Researcher: The starting design is an antibody Fv against a DUF4258 domain-containing protein from Candidatus Gottesmanbacteria.

Target: MMKIRYTKHAALEKLAILEQHNFVVTRRQIREIIFRPDHQEPGKHPFQFIASKQVDERHILRVVYRKDDDIIIVITFYPAEIGRYY

Starting design: VH: EVQLLESGGGVVQPGGSLRLSCAASGFTLSIINMNWVRQAPGRGLEWVSAISGGIGYTYYADSVKGRFTISRDNSKNTLYLQMNSLRAEDTAVYYCAKLAGPSGSRGKIYYEAYWGQGTLVTVSS VL: DIVMTQSPLSLPVTPGEPASISCRSSQSLVDSEGNTRLDWYLQKPGQSPQLLIYLASNRASGVPDRFSGSGSGTDFTLKISRVEAEDVGVYYCMQDFLLPITFGQGTRLEIK

Predicted complex (target, then binder):
């Protein structure tokens, strides 16, 4: 089974900061977006990808991750308006 | 333990085609980022192509884009490189490789790399 | 493309003496996590390349501690504190910060 790890930024800062602003993002939700995205595109770095999924009526959540062989590293994630990227 | 075994090399005329195979054992090939790297006789290493683990997104060096196709067969744990429209400058030993990357060890991340022994492709009239 | 330039291209060394190999990238290899995406490989005569150093300074498993890597940004060095006969071969630096993945030209280390 593939392991998902988080950068210090993603784990310590992004999850906590978004929760404080009433925009709760769970690790389970991040996993769902990575494995079952509405849209996925390559990033500019080797084996980097951006997975997107709608999370409410107006927003998608975008997850930037890197596939390091059998490990997935979540680099960052952020909400965006529907239609901004695809 | 981990082994990568390339095959399918040989002598071919310019414009010809070859399909290289890389049989993997000791790990599940489909979840690992895999690469083809070539080395012309007496020359250095040149990255050719890669396929990402899981997703299977493919990448190519500009020198081979449109002529080479990387693929894999997960049921055979085998990586392939289909080479079309071969040119003299494609003459090289072709290596199948897992380049440096993390190895899944509980509680610990360290990097490892594995290379096959290579298969020679010669493109000459 | 990121150009990787190695120096020297040929390095004759007396056994027991130190050796130093330089690698320079045409742009910074530091990623957004602060890792330097620079690896060193050794290709011994008649063999496939083997990993020596990853992320600029970390020794791969089984690599003797006489090998060390250093540098950040664009300038990198591989050092061998005391060269042994088994260290003969061609040393390559490699970056995987941007596609295409690129290698230095190689430094051929020989015993004189």
């Amino acid at each position: 089974m593939m392991k998902i790890r988080y950068t210090k930024h993603a784990a310590l800062e992004k999850l906590a900061i978004l929760e404080q602003h009433n925009f709760v993002v769970t690790r389970r939700q991040i996993r769902e977006i990575i494995f079952r995205p509405d849209h996925q595109e390559p990033g500019k770095h080797p084996f980097q990808f951006i997975a997107s999924k709608q999370v409410d009526e107006r927003h998608i959540l975008r997850v930037v991750y890197r596939k390091d062989d059998d490990i997935i590293i979540v680099i960052t994630f952020y909400p965006a308006e529907i239609g901004r990227y695809y | 333990e981990v082994q990568l075994l390339e095959s399918g090399g040989g002598v071919v005329q310019p414009g010809g085609s070859l399909r290289l195979s890389c049989a993997a054992s000791g790990f599940t090939l489909s979840i690992i980022n895999m690469n083809w790297v070539r080395q012309a006789p007496g020359r250095g290493l040149e990255w050719v192509s890669a396929i990402s683990g899981g997703i299977g997104y493919t990448y190519y060096a500009d020198s081979v884009k449109g002529r080479f196709t990387i693929s894999r067969d997960n049921s055979k744990n085998t990586l392939y490189l289909q080479m079309n429209s071969l040119r003299a400058e494609d003459t090289a030993v072709y290596y199948c490789a897992k380049l440096a990357g993390p190895s899944g060890s509980r509680g610990k991340i360290y990097y490892e790399a594995y290379w096959g022994q290579g298969t020679l492709v010669t493109v000459s009239s | 493309d990121i150009v990787m330039t190695q120096s020297p291209l040929s390095l004759p060394v007396t056994p027991g003496e130190p050796a130093s190999i330089s690698c320079r990238s045409s742009q910074s290899l530091v990623d957004s996590e602060g890792n330097t995406r620079l690896d060193w490989y050794l290709q011994k005569p008649g063999q496939s390349p083997q990993l020596l150093i990853y992320l600029a300074s970390n020794r791969a498993s089984g690599v003797p501690d006489r090998f060390s890597g250093s540098g950040s940004g664009t300038d990198f060095t591989l050092k061998i504190s005391r060269v042994e006969a088994e260290d003969v071969g061609v040393y390559y630096c490699m970056q995987d910060f941007l596609l295409p993945i690129t290698f230095g030209q190689g430094t051929r280390l020989e015993i004189k």

How does it sit?

Modeller: With each chain numbered sequentially, VH CDR-H2 covers the target's Pro42, Phe47 and Phe49. CDR-H1 meets target Lys67, Asp69 and Asp70, while CDR-H3 reaches Arg5, Asp68, Asp69 and Ile71. VL touches target Thr7, His45, Pro46 and Arg66. Every structure and effect here is computed, and none has been confirmed by experiment.

Researcher: With that as the reference, what does VH tyrosine 57 to leucine do?

Modeller: It is predicted to weaken binding greatly. In CDR-H2, Tyr57 lies against target Pro42 and Phe49, but the leucine variant has no reliable placement. A flat ring probably covers that surface better than a branched chain.

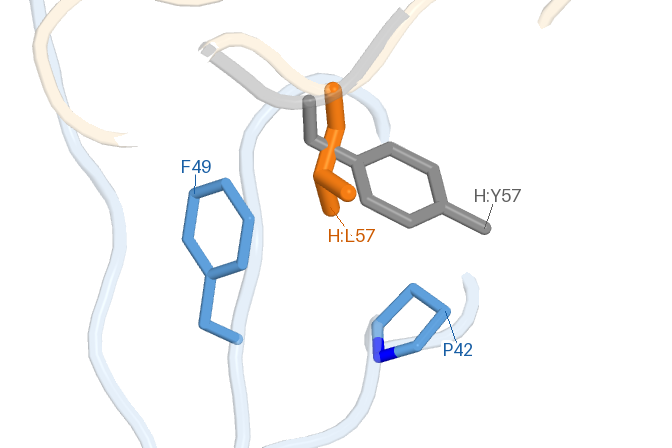
VH tyrosine 57 to leucine by target Pro42 and Phe49, with the old side chain gray, the new orange and target residues blue. Each close-up shows one of several predicted models, with close polar atoms joined by dashes; some don't hold up in repeat predictions, and the text doesn't count them.

Researcher: And nearby, VH isoleucine 55 to tyrosine?

Modeller: That gives a far poorer predicted binder. Ile55 rests on target Phe49, and with tyrosine the complex becomes uncertain. The site may suit a compact, nonpolar side chain.

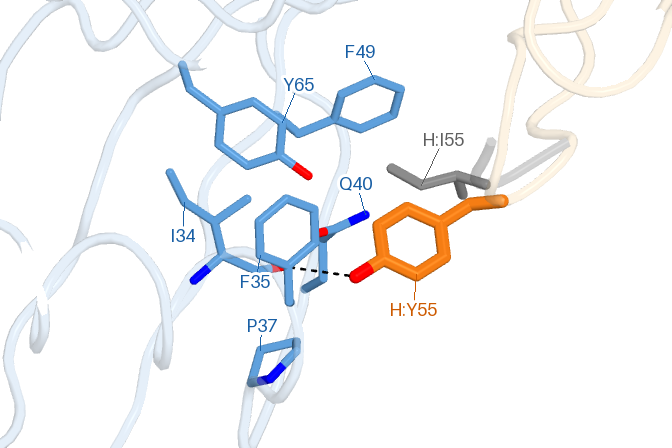
VH isoleucine 55 to tyrosine, with target residues including Gln40, Phe49 and Tyr65.

Researcher: What about VH tyrosine 59 to arginine?

Modeller: The variant is expected to be a much weaker binder. Tyr59, also in CDR-H2, leans on target Phe47, whereas arginine yields no dependable arrangement. A flexible, charged chain is presumably a poor substitute for ring-to-ring packing.

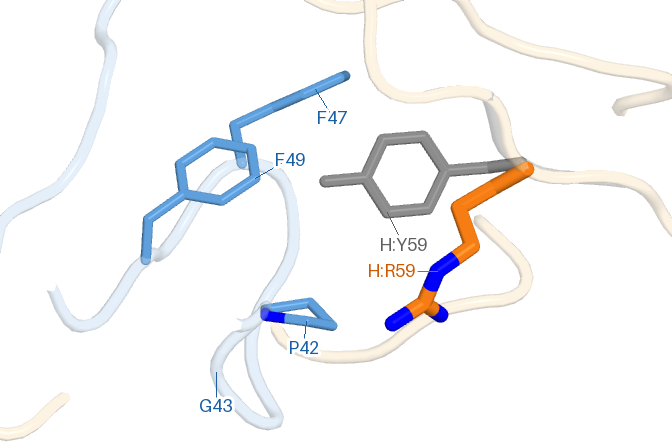
VH tyrosine 59 to arginine, overlaid on the earlier pose near target Pro42, Phe47 and Phe49.

Researcher: Suppose the mutation is VH tyrosine 57 to glycine.

Modeller: It too is predicted to weaken binding sharply. Nothing remains to cover target Pro42 and Phe49, and the docking is uncertain. Together with leucine, this suggests the ring itself matters.

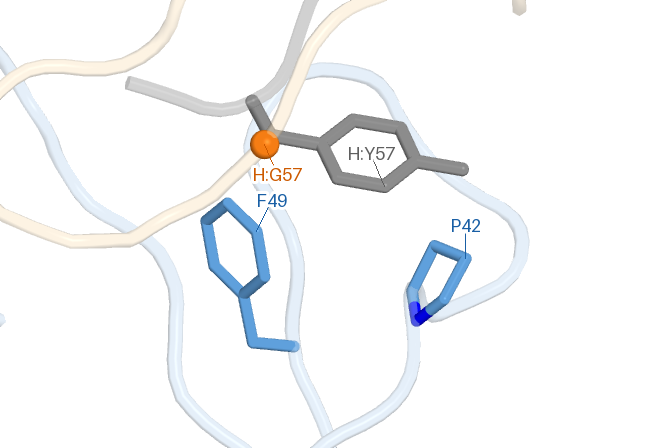
VH tyrosine 57 to glycine beside target Pro42 and Phe49.

Researcher: How does VL glutamate 33 to serine fare?

Modeller: Predicted binding is about the same, so the reference stands. Glu33 in CDR-L1 contacts target Thr7 and forms a salt bridge with Arg66; serine only grazes them. VL Asp31 now pairs with Arg66, which may compensate.

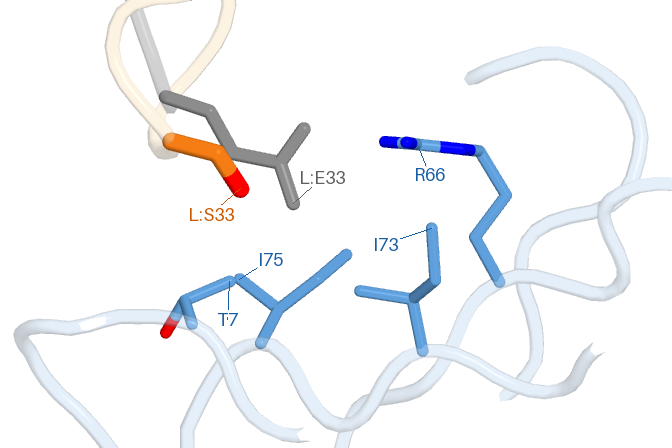
VL glutamate 33 to serine, with target Thr7, Arg66, Ile73 and Ile75.

Researcher: What happens with VH serine 52 to threonine?

Modeller: It is a much poorer predicted binder. Ser52 in CDR-H2 nestles against target Phe47 and Phe49, and the threonine variant cannot be placed with confidence. Even an extra methyl group may be too much here.

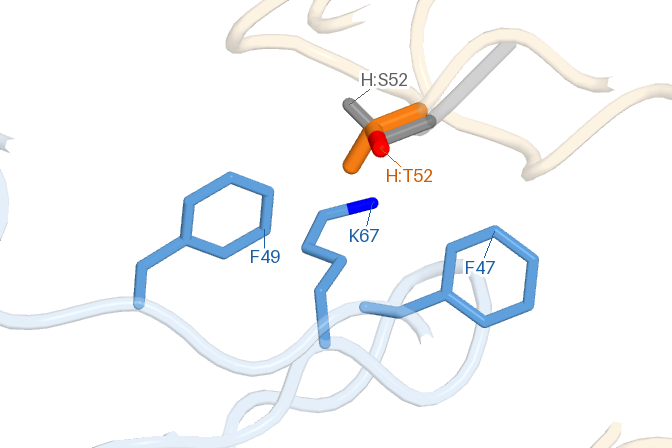
VH serine 52 to threonine near target Phe47, Phe49 and Lys67.

Researcher: And VH isoleucine 31 to alanine?

Modeller: Expect a far weaker binder. Ile31 in CDR-H1 packs against target Asp70 and hydrogen-bonds through its backbone to Lys67. Alanine leaves the pose in doubt. Since it keeps the backbone, the lost side-chain bulk is the likelier cause.

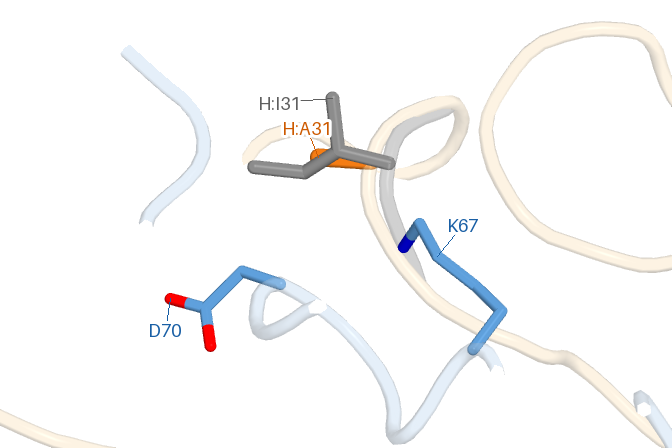
VH isoleucine 31 to alanine, overlaid on the earlier pose by target Lys67 and Asp70.

Researcher: In CDR-H3, what of VH isoleucine 109 to arginine?

Modeller: Predicted binding hardly changes, and the mutation is not kept. Ile109 touches target Arg5 and Ile71, while arginine finds no lasting partner. That packing appears dispensable.

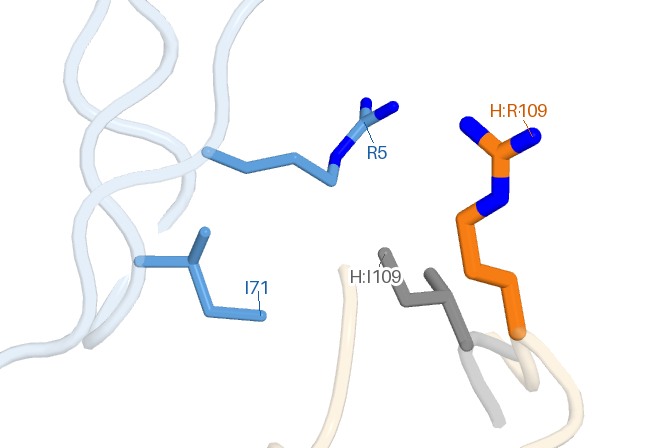
VH isoleucine 109 to arginine, with target Arg5 and Ile71.

Researcher: What does VL leucine 99 to alanine do?

Modeller: It is predicted to strengthen binding and becomes the reference. Leu99 in CDR-L3 presses on target Pro46, which alanine just brushes. Elsewhere, VH Ile31 loses its backbone hydrogen bond to target Lys67, and target Asp69 loses its backbone hydrogen bond from VH Asn33 and salt bridge with VH Lys98. These losses don't explain the gain, though a smaller residue might let the target loop settle more comfortably.

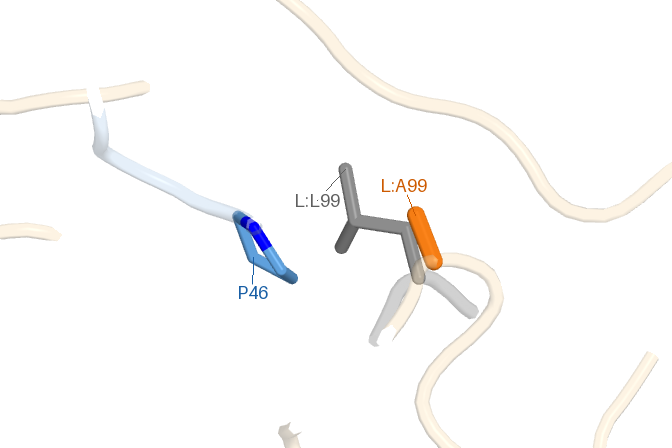
VL leucine 99 to alanine beside target Pro46.

Researcher: On that background, how is VH isoleucine 55 to glutamate?

Modeller: It is expected to be a weaker binder. Packing on target Phe49 gives way to glancing contact with Gln40, Tyr65 and Lys67, and no salt bridge forms. As with tyrosine, the inference is that Phe49 prefers a compact, nonpolar partner here.

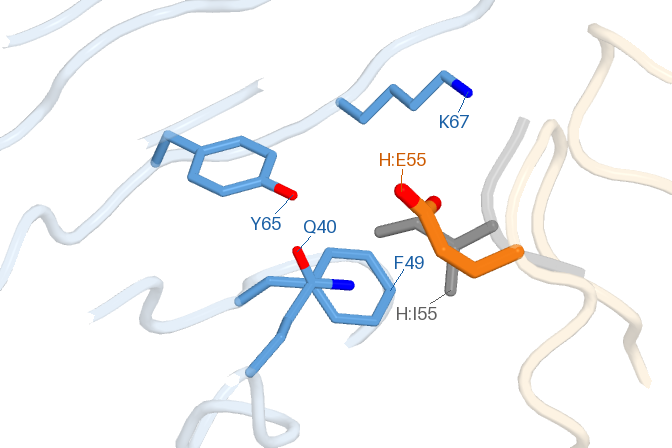
VH isoleucine 55 to glutamate among target Gln40, Phe49, Tyr65 and Lys67.

Researcher: And VL leucine 98 to methionine?

Modeller: This is neither a better nor a poorer predicted binder, so leucine stays. In the reference, this CDR-L3 residue lies against target Lys44; methionine lies against His45. VH Lys98 regains its salt bridge to target Asp69, and the VH Ser105 backbone bonds to target Lys3. Either flexible, nonpolar residue seems to suit this loop.

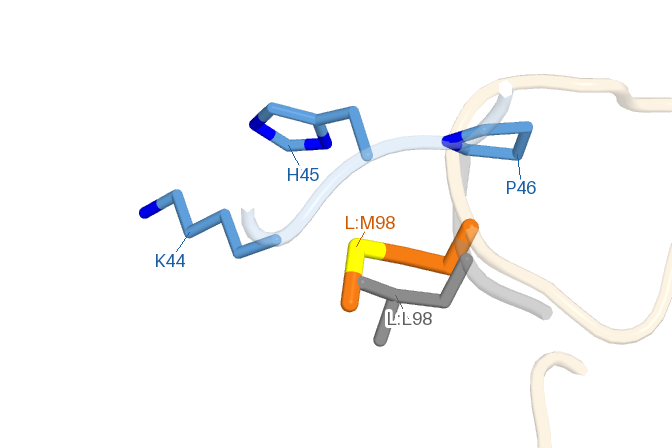
VL leucine 98 to methionine along target Lys44, His45 and Pro46.

Researcher: What comes of VH glycine 104 to phenylalanine?

Modeller: Predicted binding stays roughly level, and the reference is unchanged. Gly104 in CDR-H3 skims target Lys3 and Ile71. Phenylalanine packs against Lys3 and makes a backbone hydrogen bond to Asp70. The backbone bonds of VH Ile31 and Asn33 return, and VH Lys98 touches target Asp69. There is evidently room for a ring, but added contacts need not bring an advantage.

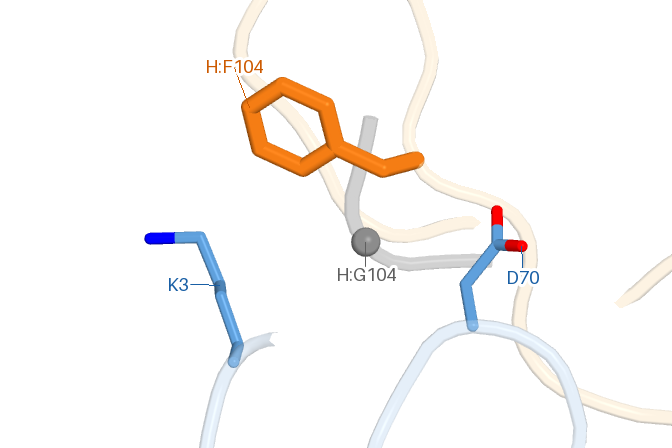
VH glycine 104 to phenylalanine by target Lys3 and Asp70, with the old binder overlaid on the new pose.

Researcher: How about VH glycine 107 to alanine?

Modeller: That step is predicted to weaken binding. Gly107 lightly touches target Arg5, and alanine has no persistent contact, although the VH Ile31 backbone bond and VH Lys98 salt bridge reappear. The contacts explain little; CDR-H3 may need a backbone shape that glycine adopts more easily.

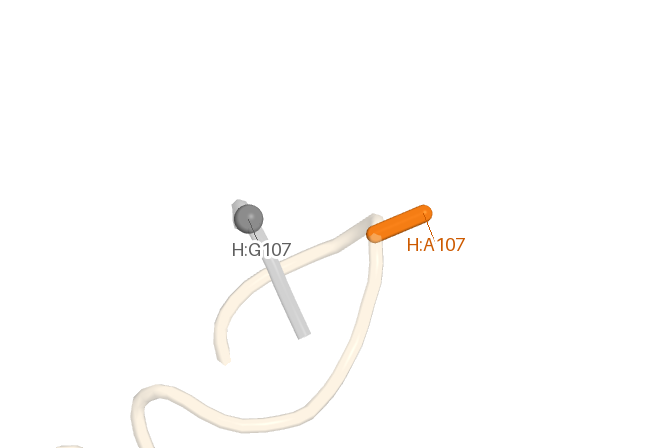
VH glycine 107 to alanine, with the old binder overlaid on the new pose and no target residue close enough to draw.

Researcher: And VH proline 102 to arginine?

Modeller: It is a better predicted binder and takes over as the reference, keeping VL Ala99. Pro102 in CDR-H3 rests against target Asp68, whereas Arg102 makes a backbone hydrogen bond to it. The pose shifts: VH Ile32 meets target Asp70, VH Ile31 bonds to Lys67 again, and VH Lys98 pairs with Asp69. Arginine has the backbone NH that proline lacks, which may help seat the loop. Its charge could suit this acidic stretch, but it forms no salt bridge itself.

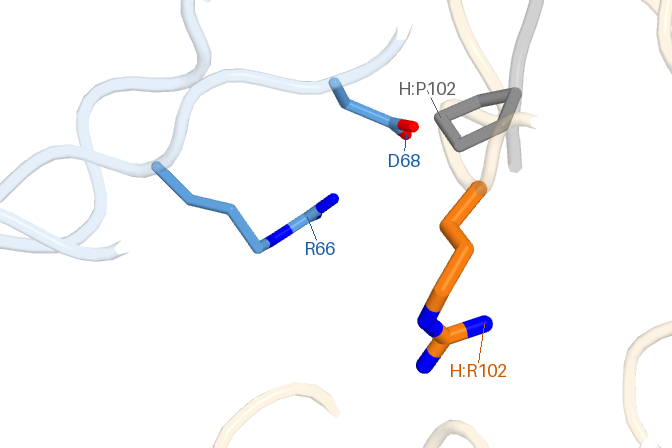
VH proline 102 to arginine near target Arg66 and Asp68.

Researcher: What does VH lysine 108 to glutamate do?

Modeller: The variant is expected to be a stronger binder, so this mutation joins the reference. Neither residue holds a contact with the target, though VL Leu98 gains packing on target Lys44. Any explanation is indirect: reversing the charge might steady CDR-H3 or ease repulsion from target Lys3 and Arg5.

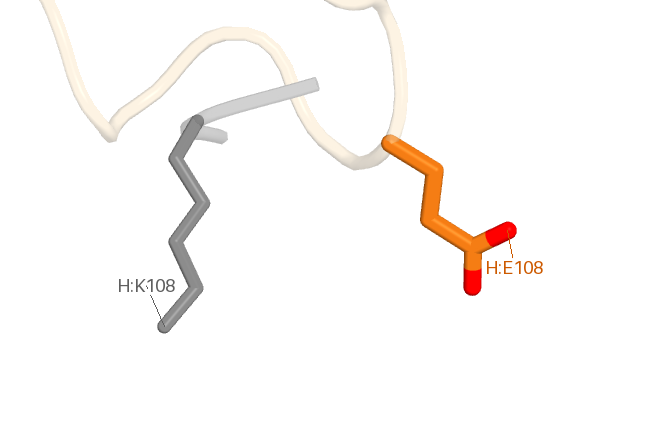
VH lysine 108 to glutamate, with the old binder overlaid on the new pose and no target residue close enough to draw.

Researcher: And VH serine 52 to histidine?

Modeller: It is predicted to weaken binding severely. Histidine keeps contact with target Phe47 and Phe49 and also reaches Lys67, but VH Tyr59 loses target Pro46 and VL Leu98 loses target Lys44. As threonine also suggests, extra bulk here probably disturbs the surrounding fit.

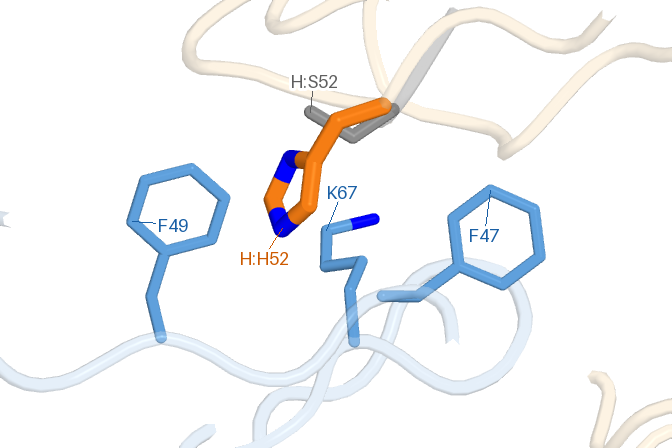
VH serine 52 to histidine among target Phe47, Phe49 and Lys67.

Researcher: Which design comes out best overall?

Modeller: The one combining VL leucine 99 to alanine, VH proline 102 to arginine and VH lysine 108 to glutamate. It is a far better predicted binder than the start, with a confidently modelled interface.

Final design: VH: EVQLLESGGGVVQPGGSLRLSCAASGFTLSIINMNWVRQAPGRGLEWVSAISGGIGYTYYADSVKGRFTISRDNSKNTLYLQMNSLRAEDTAVYYCAKLAGRSGSRGEIYYEAYWGQGTLVTVSS VL: DIVMTQSPLSLPVTPGEPASISCRSSQSLVDSEGNTRLDWYLQKPGQSPQLLIYLASNRASGVPDRFSGSGSGTDFTLKISRVEAEDVGVYYCMQDFLAPITFGQGTRLEIK

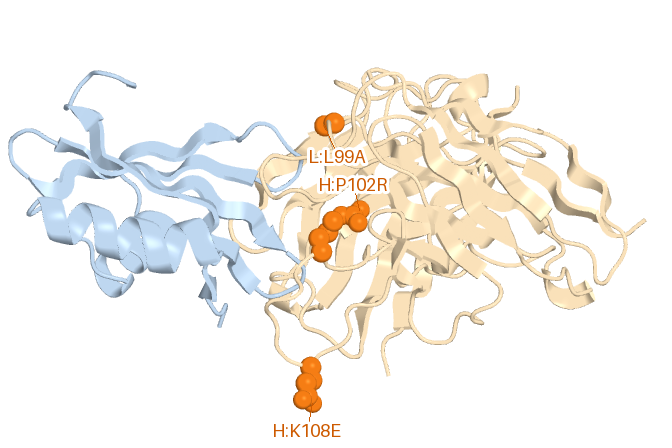
The whole final complex, with the target pale blue, the binder pale orange and side chains differing from the start as orange spheres.

Researcher: So what does this target want from a binder?

Modeller: The predictions favor a close fit over target Pro42, Phe47 and Phe49: tyrosine rings at VH 57 and 59, compact isoleucine at VH 55 and small serine at VH 52. Along target Lys67 to Asp70, they favor isoleucine's bulk at VH 31 and arginine over proline at VH 102, with VH Asn33 and Ser103 adding hydrogen bonds and VH Lys98 pairing with Asp69.

They also favor alanine at VL 99, an acidic CDR-L1 residue facing target Arg66, and glutamate at VH 108, whose benefit appears indirect. VL 98 and VH 104 and 109 tolerate the substitutions tried. The changes to avoid are enlarging VH Ser52, removing either tyrosine ring, making VH Ile55 bulky or charged, trimming VH Ile31 and adding a side chain at VH Gly107.